# A minibinder against gas vesicle protein GvpG

The target is gas vesicle protein GvpG from Myxococcia.

Target sequence: MLIIDDLIAAPFKGVWWVFKKIHQATMDELESRQRQTRSELSELYMQLETGRITEAEFDAREKELLDRLDEIKKMREGPSPPAPPGEER

Starting binder: WEEEIVEIFEEFFKKMPPPLRKLYLKHFKKELEEFLEEMAEDDDEDAEEFKKALKEALEAILKAFEKIASD

The two are predicted to dock like this:
């Protein structure tokens, strides 16, 4: 018998534990990407306002950044992670 | 019953938009690789059955996810 009885049942709990970490890492990256993209957009607006880029360059880069934000929004609207199944012990 | 667990996570993964699936796969592979490295460094022989079962379950889920993502 192993050291801890919970460890015998733990492979299934271990799966949810790992997925909790995967989910947290995924959500953290989405938040980081969203913050970075919004910061880049703010910088881009400032570059246009100060005349550092042309309007054509601004439009192209703004579209890329807005498309990225839309993609992140769609990813954040994804399903919630499942609760552990009914393992009652 | 790992197949029931795989189905649960398959349904969760199928509901994801494709860009989220890619991101989940990236982190899944990273976390699994780190977990396997930690288990390999851990020479606790008593936990061998746990490590094997967990590894097999996670790899089965990863295979299912890759199949869905390539669809």

Every structure and every verdict on binding here is computed, not measured.

## Along the target's Pro11 to Ile22 stretch

The first candidate mutates binder Glu31 to Leu and Ala53 to Gly. The original residues rest on target Ile22 and Pro11, respectively. The pair is predicted to be neutral. Leu31 adds target Lys21, while Gly53, lacking a methyl group, only grazes Pro11. The starting binder remains the template, the best design so far, from which the next candidate is made.

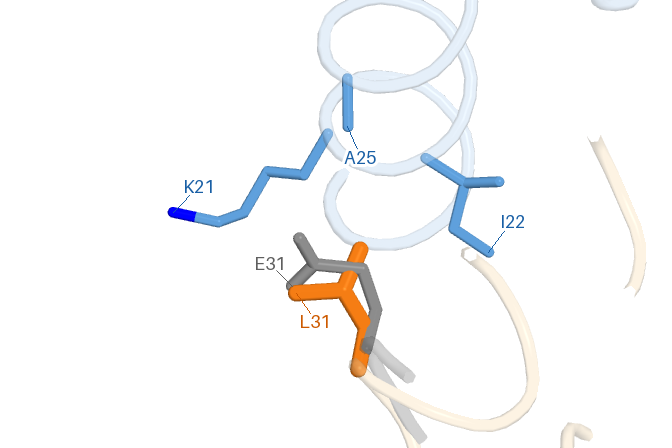
Glu31 to Leu, with the old side chain gray, the new one orange, and target Lys21, Ile22 and Ala25 blue. Dashes in these pictures mark polar contacts in a single prediction; a bond that most other predictions lack is treated as absent in the text.

Next come Glu2 to Asp, Phe9 to Tyr and Leu54 to Ile. Glu2 has no lasting contact, Phe9 meets target Val15, Trp16, Phe19 and Pro82, and Leu54 covers target Gly14 and Val15. Predicted affinity increases, and all three mutations enter the template. Asp2 stays free, Ile54 keeps only Gly14, and Tyr9 exchanges target Trp16 for Phe12 and hydrogen-bonds to the Pro82 backbone. Its hydroxyl may help secure the target's loop, though no single mutation can be credited.

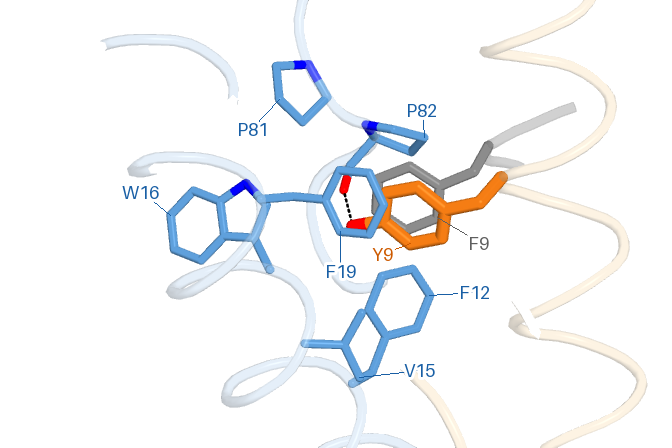
Phe9 to Tyr among target Phe12, Val15, Trp16, Phe19 and Pro82.

## Binder position 9 and the surrounding helices

The third candidate combines Tyr9 to Phe, Pro19 to His and Leu23 to His. Tyr9 bonds to target Pro82, Pro19 touches target Glu71 and Met75, and Leu23 spans target Thr26, Glu29, Leu30 and Arg33. Computed binding goes down. Phe9 cannot make the backbone bond, and His23 hydrogen-bonds to Glu29 but leaves Thr26 and Leu30. Either loss could contribute.

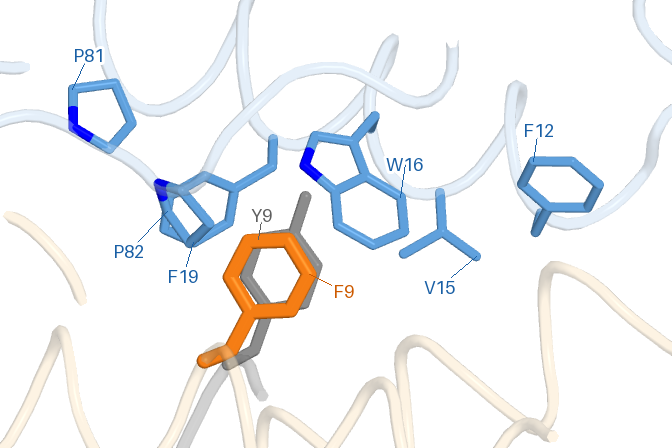
Tyr9 to Phe beside target Val15, Trp16, Phe19 and Pro82.

Ile5 to Val and Ile61 to Asp alter residues that lean on target Phe12 and Phe19, respectively. This candidate scores far below the template. The binder shifts: Val5 meets target Trp16, Asp61 hydrogen-bonds to the backbone of target Val15, and binder Tyr9 loses its hydrogen bond. A likely cause is the cost of stripping water from a carboxylate against a nonpolar surface.

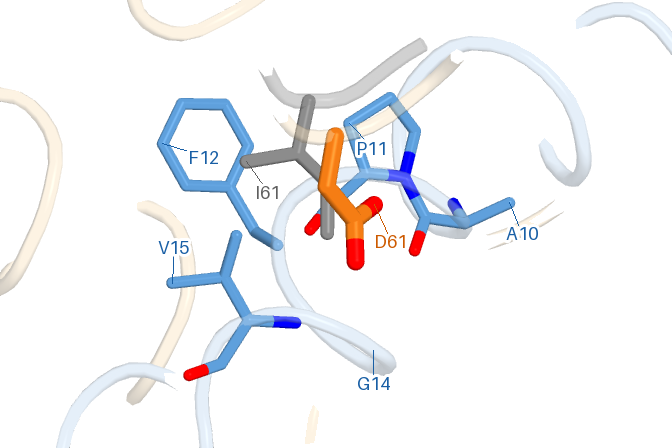
Ile61 to Asp near target Gly14 and Val15, with the old binder laid onto the new pose.

Tyr9 to Arg replaces the ring among target Phe12, Val15, Phe19 and Pro82, while Ile54 to Leu changes the residue over target Gly14. Predicted affinity decreases sharply. Leu54 regains target Val15, but Arg9 touches only target Trp16 and Phe19, without the backbone bond. A flexible, charged side chain probably fills this hydrophobic site poorly.

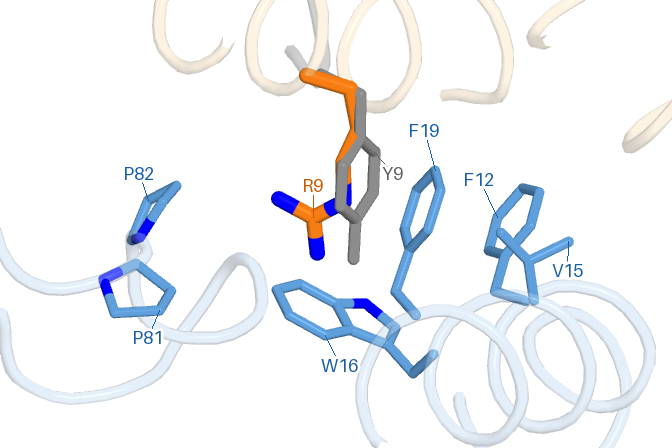
Tyr9 to Arg with target Phe12, Val15, Trp16, Phe19 and Pro82.

## The flanks of the interface

Another candidate carries Pro19 to Ile, Phe50 to His and Ile54 to Met. On the target, Pro19 contacts Glu71 and Met75, Phe50 contacts Ala10, and Ile54 contacts Gly14. Computed binding is essentially unchanged. Ile19 keeps Met75, His50 moves to target Ile8 and Pro11, and Met54 adds Pro11. These positions seem to accept alternative packing.

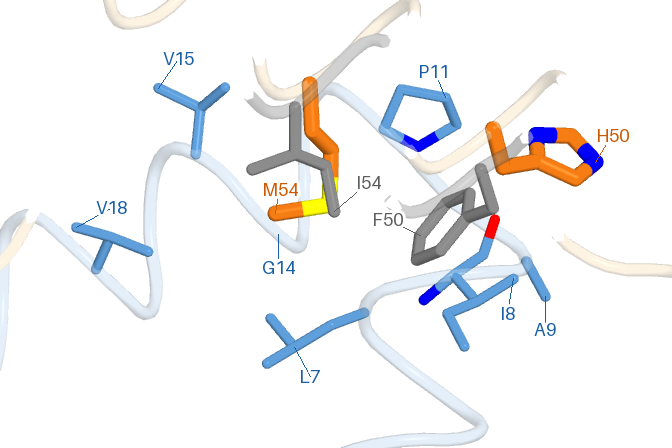
Ile54 to Met and Phe50 to His near target Ile8, Pro11 and Gly14.

Pro19 to His, again beside target Glu71 and Met75, now accompanies His27 to Trp. His27 lies on target Ala25 and Thr26 and hydrogen-bonds to Glu29. The candidate scores about level with the template. His19 makes only glancing contact, while Trp27 preserves the histidine's interactions, plausibly because it too offers a flat ring with an NH donor.

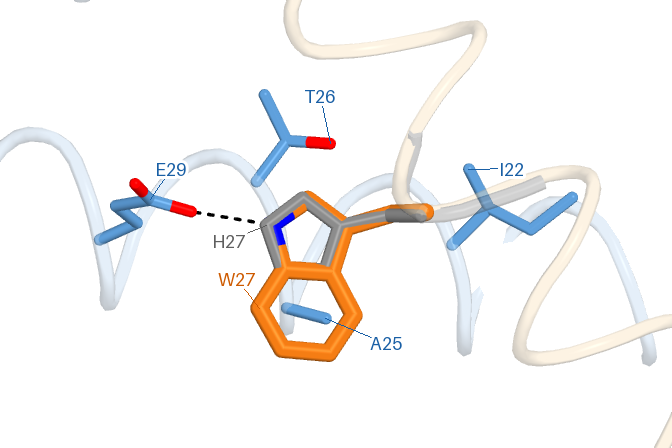
His27 to Trp against target Ala25, Thr26 and Glu29.

Tyr9 to Phe, at the residue bonded to target Pro82, is next paired with Leu20 to Ala, at a contact with target Met75. The combination is predicted to be deleterious. Phe9 loses the bond and its contact with target Phe12. Ala20 still reaches Met75, but offers less nonpolar surface, so either mutation may be responsible.

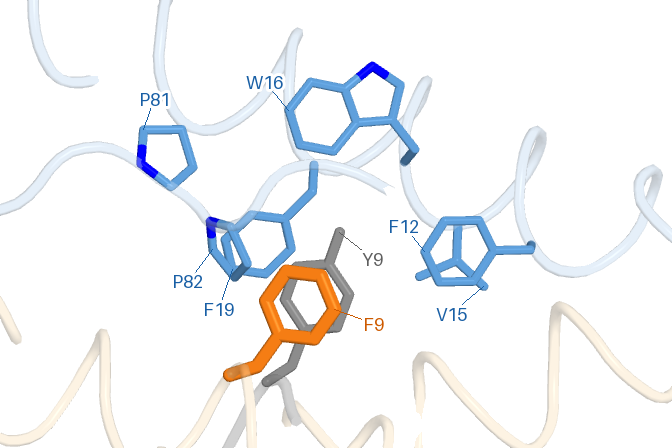
Tyr9 to Phe amid target Phe12, Val15, Phe19 and Pro82.

## The binder's first helix and the target's proline-rich loop

Trp1 to Ser changes a terminal residue resting on target Ile8 and Pro11, and Tyr9 to Phe again changes the partner of target Pro82. Computed binding goes up, making this the template. Ser1 has no persistent contact, Phe9 trades target Phe12 for Trp16, and binder Lys15 reaches target Pro79. The backbone bond is absent, so it is evidently not essential in the model. The contacts do not clearly explain the gain.

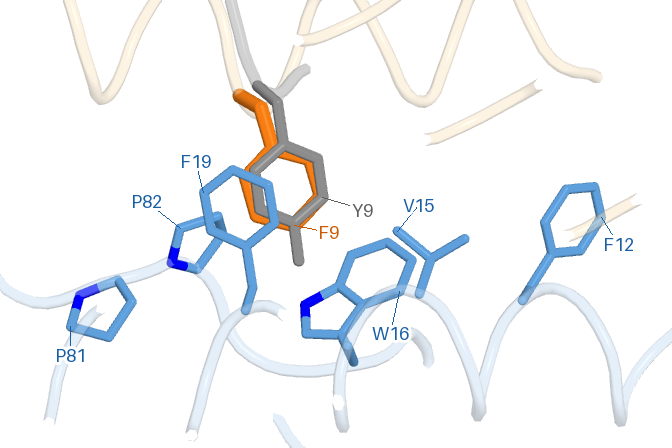
Tyr9 to Phe near target Phe12, Trp16, Phe19 and Pro82.

The next mutations are Phe12 to Trp and Met16 to Ile. Binder Phe12 lies along target Pro79 through Pro82, and Met16 touches Pro79. Predicted affinity holds steady. Trp12 adds target Phe19 and hydrogen bonds to the backbone of Pro79 and Ser80, while Ile16 keeps Pro79. Contacts lost by binder Lys15, Leu23 and Tyr24 may offset these additions.

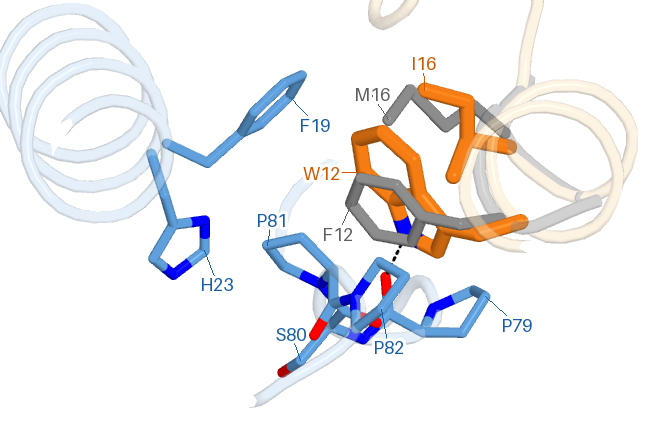
Phe12 to Trp and Met16 to Ile beside target Phe19 and Pro79 through Pro82.

Ile5 to Leu affects a contact with target Phe12 and Trp16, and Phe50 to Asp one with target Ala10 and Pro11. Together they are expected to leave affinity much the same. Leu5 adds target Leu7 and Val15, whereas Asp50 scarcely reaches Pro11. The changes may cancel, or position 50 may be exposed enough to keep a charge hydrated.

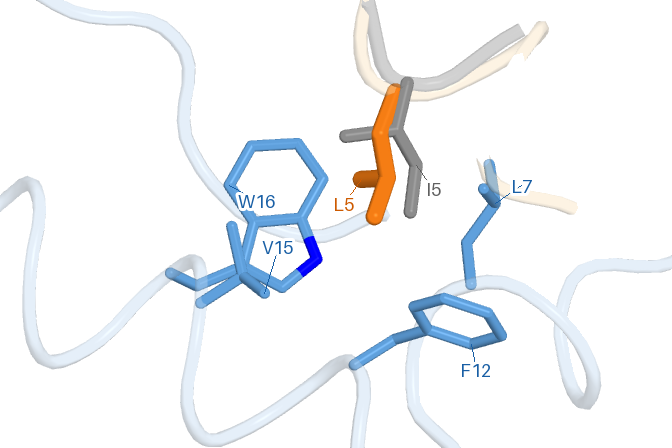
Ile5 to Leu among target Leu7, Phe12, Val15 and Trp16.

Phe9 to Tyr now comes with Tyr24 to Asn. Phe9 contacts target Val15, Trp16, Phe19 and Pro82; Tyr24 contacts target Phe19, Ile22 and Thr26 and hydrogen-bonds to His23. The pair is predicted to be beneficial and joins the template. Tyr9 restores the Pro82 backbone bond, and binder Ile8 and Phe12 pick up target Phe12 and Phe19, respectively. Asn24 only brushes the target, so better seating of the first helix may outweigh the contacts given up.

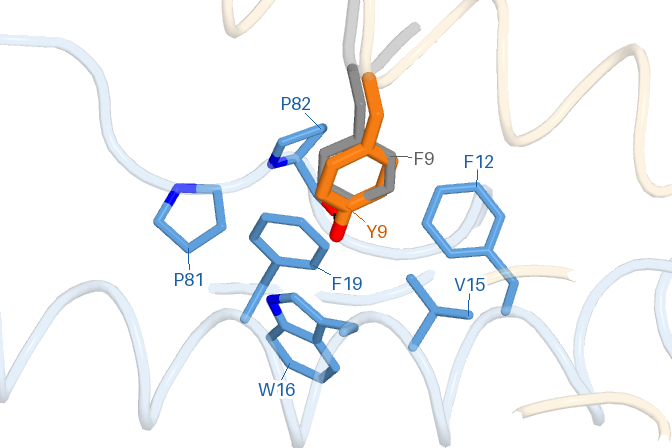
Phe9 to Tyr with target Phe12, Val15, Phe19 and Pro82.

## Around target Phe19 and the binder's third helix

Phe12 to Lys and Phe28 to Glu replace binder rings that both touch target Phe19. The former also lines target Pro79 through Pro82, and the latter meets target Ile22. Computed binding drops steeply, and the binder cannot be placed reliably. Exchanging both rings for charges probably dismantles hydrophobic packing.

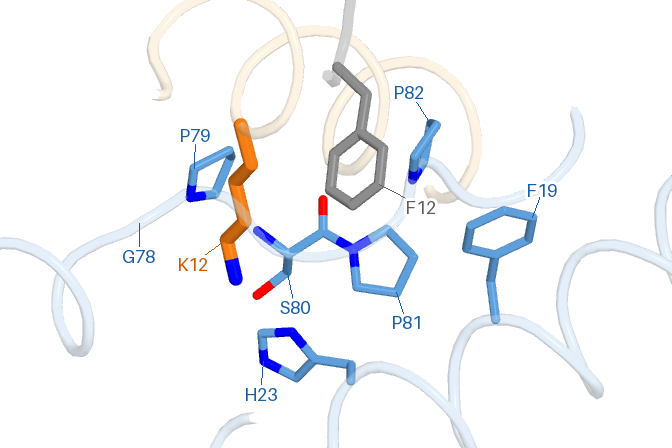
Phe12 to Lys, laid onto the template's pose, near target Phe19 and Pro79 through Pro82.

Ala53 to Lys and Ile54 to Thr involve residues that skim target Pro11 and cover target Gly14, respectively. The result is predicted to be neutral. Both contacts persist, and binder Ile5 and Ile61 gain target Val15. Such lightly engaged positions apparently have room for polar groups.

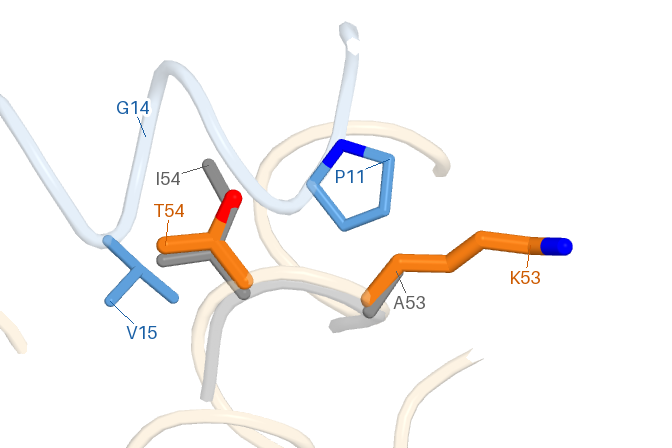
Ile54 to Thr and Ala53 to Lys by target Pro11, Gly14 and Val15.

Phe28 to Arg is combined with Leu58 to Lys. Phe28 sits against target Phe19 and Ile22, and Leu58 against target Val15, Val18 and Phe19. These mutations are expected to reduce affinity greatly, and no dependable binding arrangement emerges. The nonpolar patch likely offers nothing to compensate for burying charges.

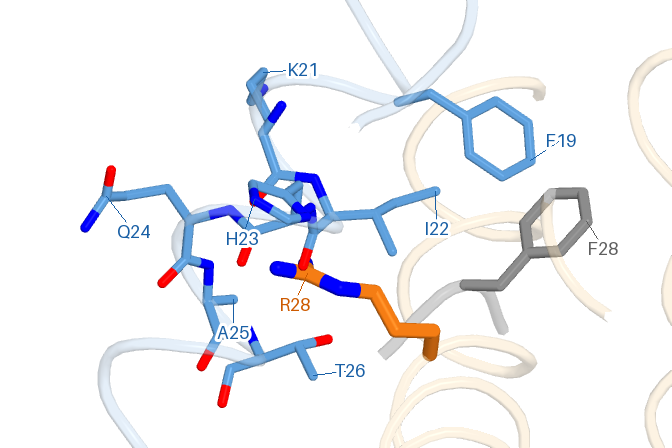
Phe28 to Arg, laid onto the template's pose, near target Phe19 and Ile22.

Ala53 to Gly and Leu58 to Gly remove a side chain grazing target Pro11 and one seated on target Val15, Val18 and Phe19. The candidate scores far below the template, with its placement uncertain. Since Gly53 is tolerated in the first candidate, losing Leu58 is the likelier cause, although two glycines may also destabilize the helix.

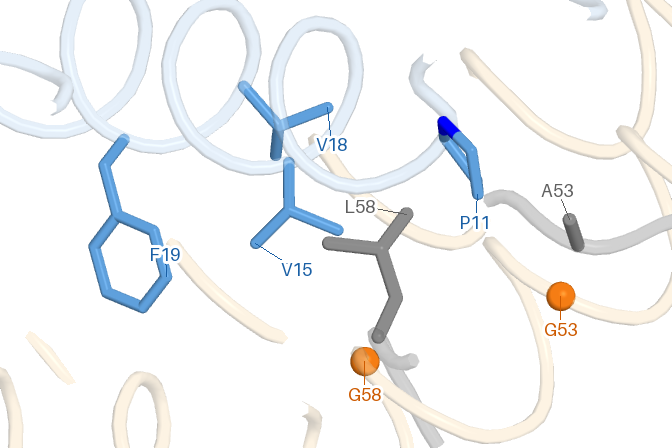
Leu58 to Gly and Ala53 to Gly with target Pro11, Val15, Val18 and Phe19.

## What the GvpG surface favors

The best design is the twelfth candidate, predicted to bind far better than the start. It carries Trp1 to Ser, Glu2 to Asp, Phe9 to Tyr, Tyr24 to Asn and Leu54 to Ile.

Final binder: SDEEIVEIYEEFFKKMPPPLRKLNLKHFKKELEEFLEEMAEDDDEDAEEFKKAIKEALEAILKAFEKIASD

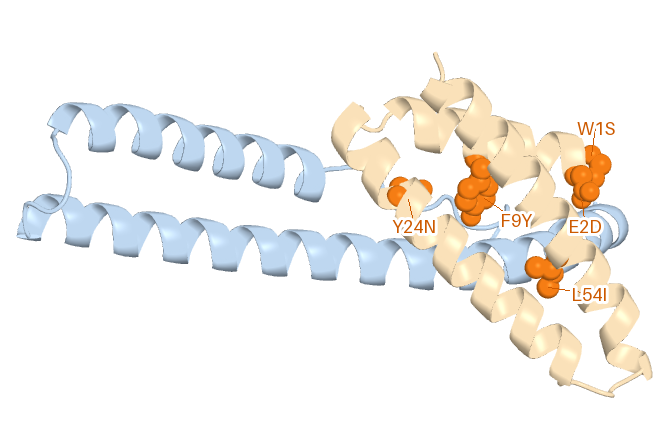
The final complex, with the target pale blue, the binder pale orange, and side chains that differ from the start as orange spheres.

The predictions favor a hydrophobic cradle around target Phe19 and its neighbors Val15, Val18 and Ile22. The binder supplies aromatic rings at positions 9, 12, 28 and 65 and large aliphatic side chains at 58 and 61. Phe or Trp at 12 also suits the target's proline-rich loop. Tyr9 adds a backbone hydrogen bond and usually accompanies better predicted binding than Phe9, but the comparison always involves other mutations and once runs the opposite way.

Beside this core, the favored design lays Leu23 across target Thr26 and Leu30 and places a ring with a hydrogen-bond donor at 27, facing target Glu29. Binder Lys26 and Glu31 form salt bridges with target Glu29 and Lys21, respectively. Binder positions 50, 53 and 54 tolerate variety, and 1 and 24 need no large ring. What the predictions disfavor most are combinations that put charge at binder positions 9, 12, 28, 58 or 61, or strip away the side chain at 58.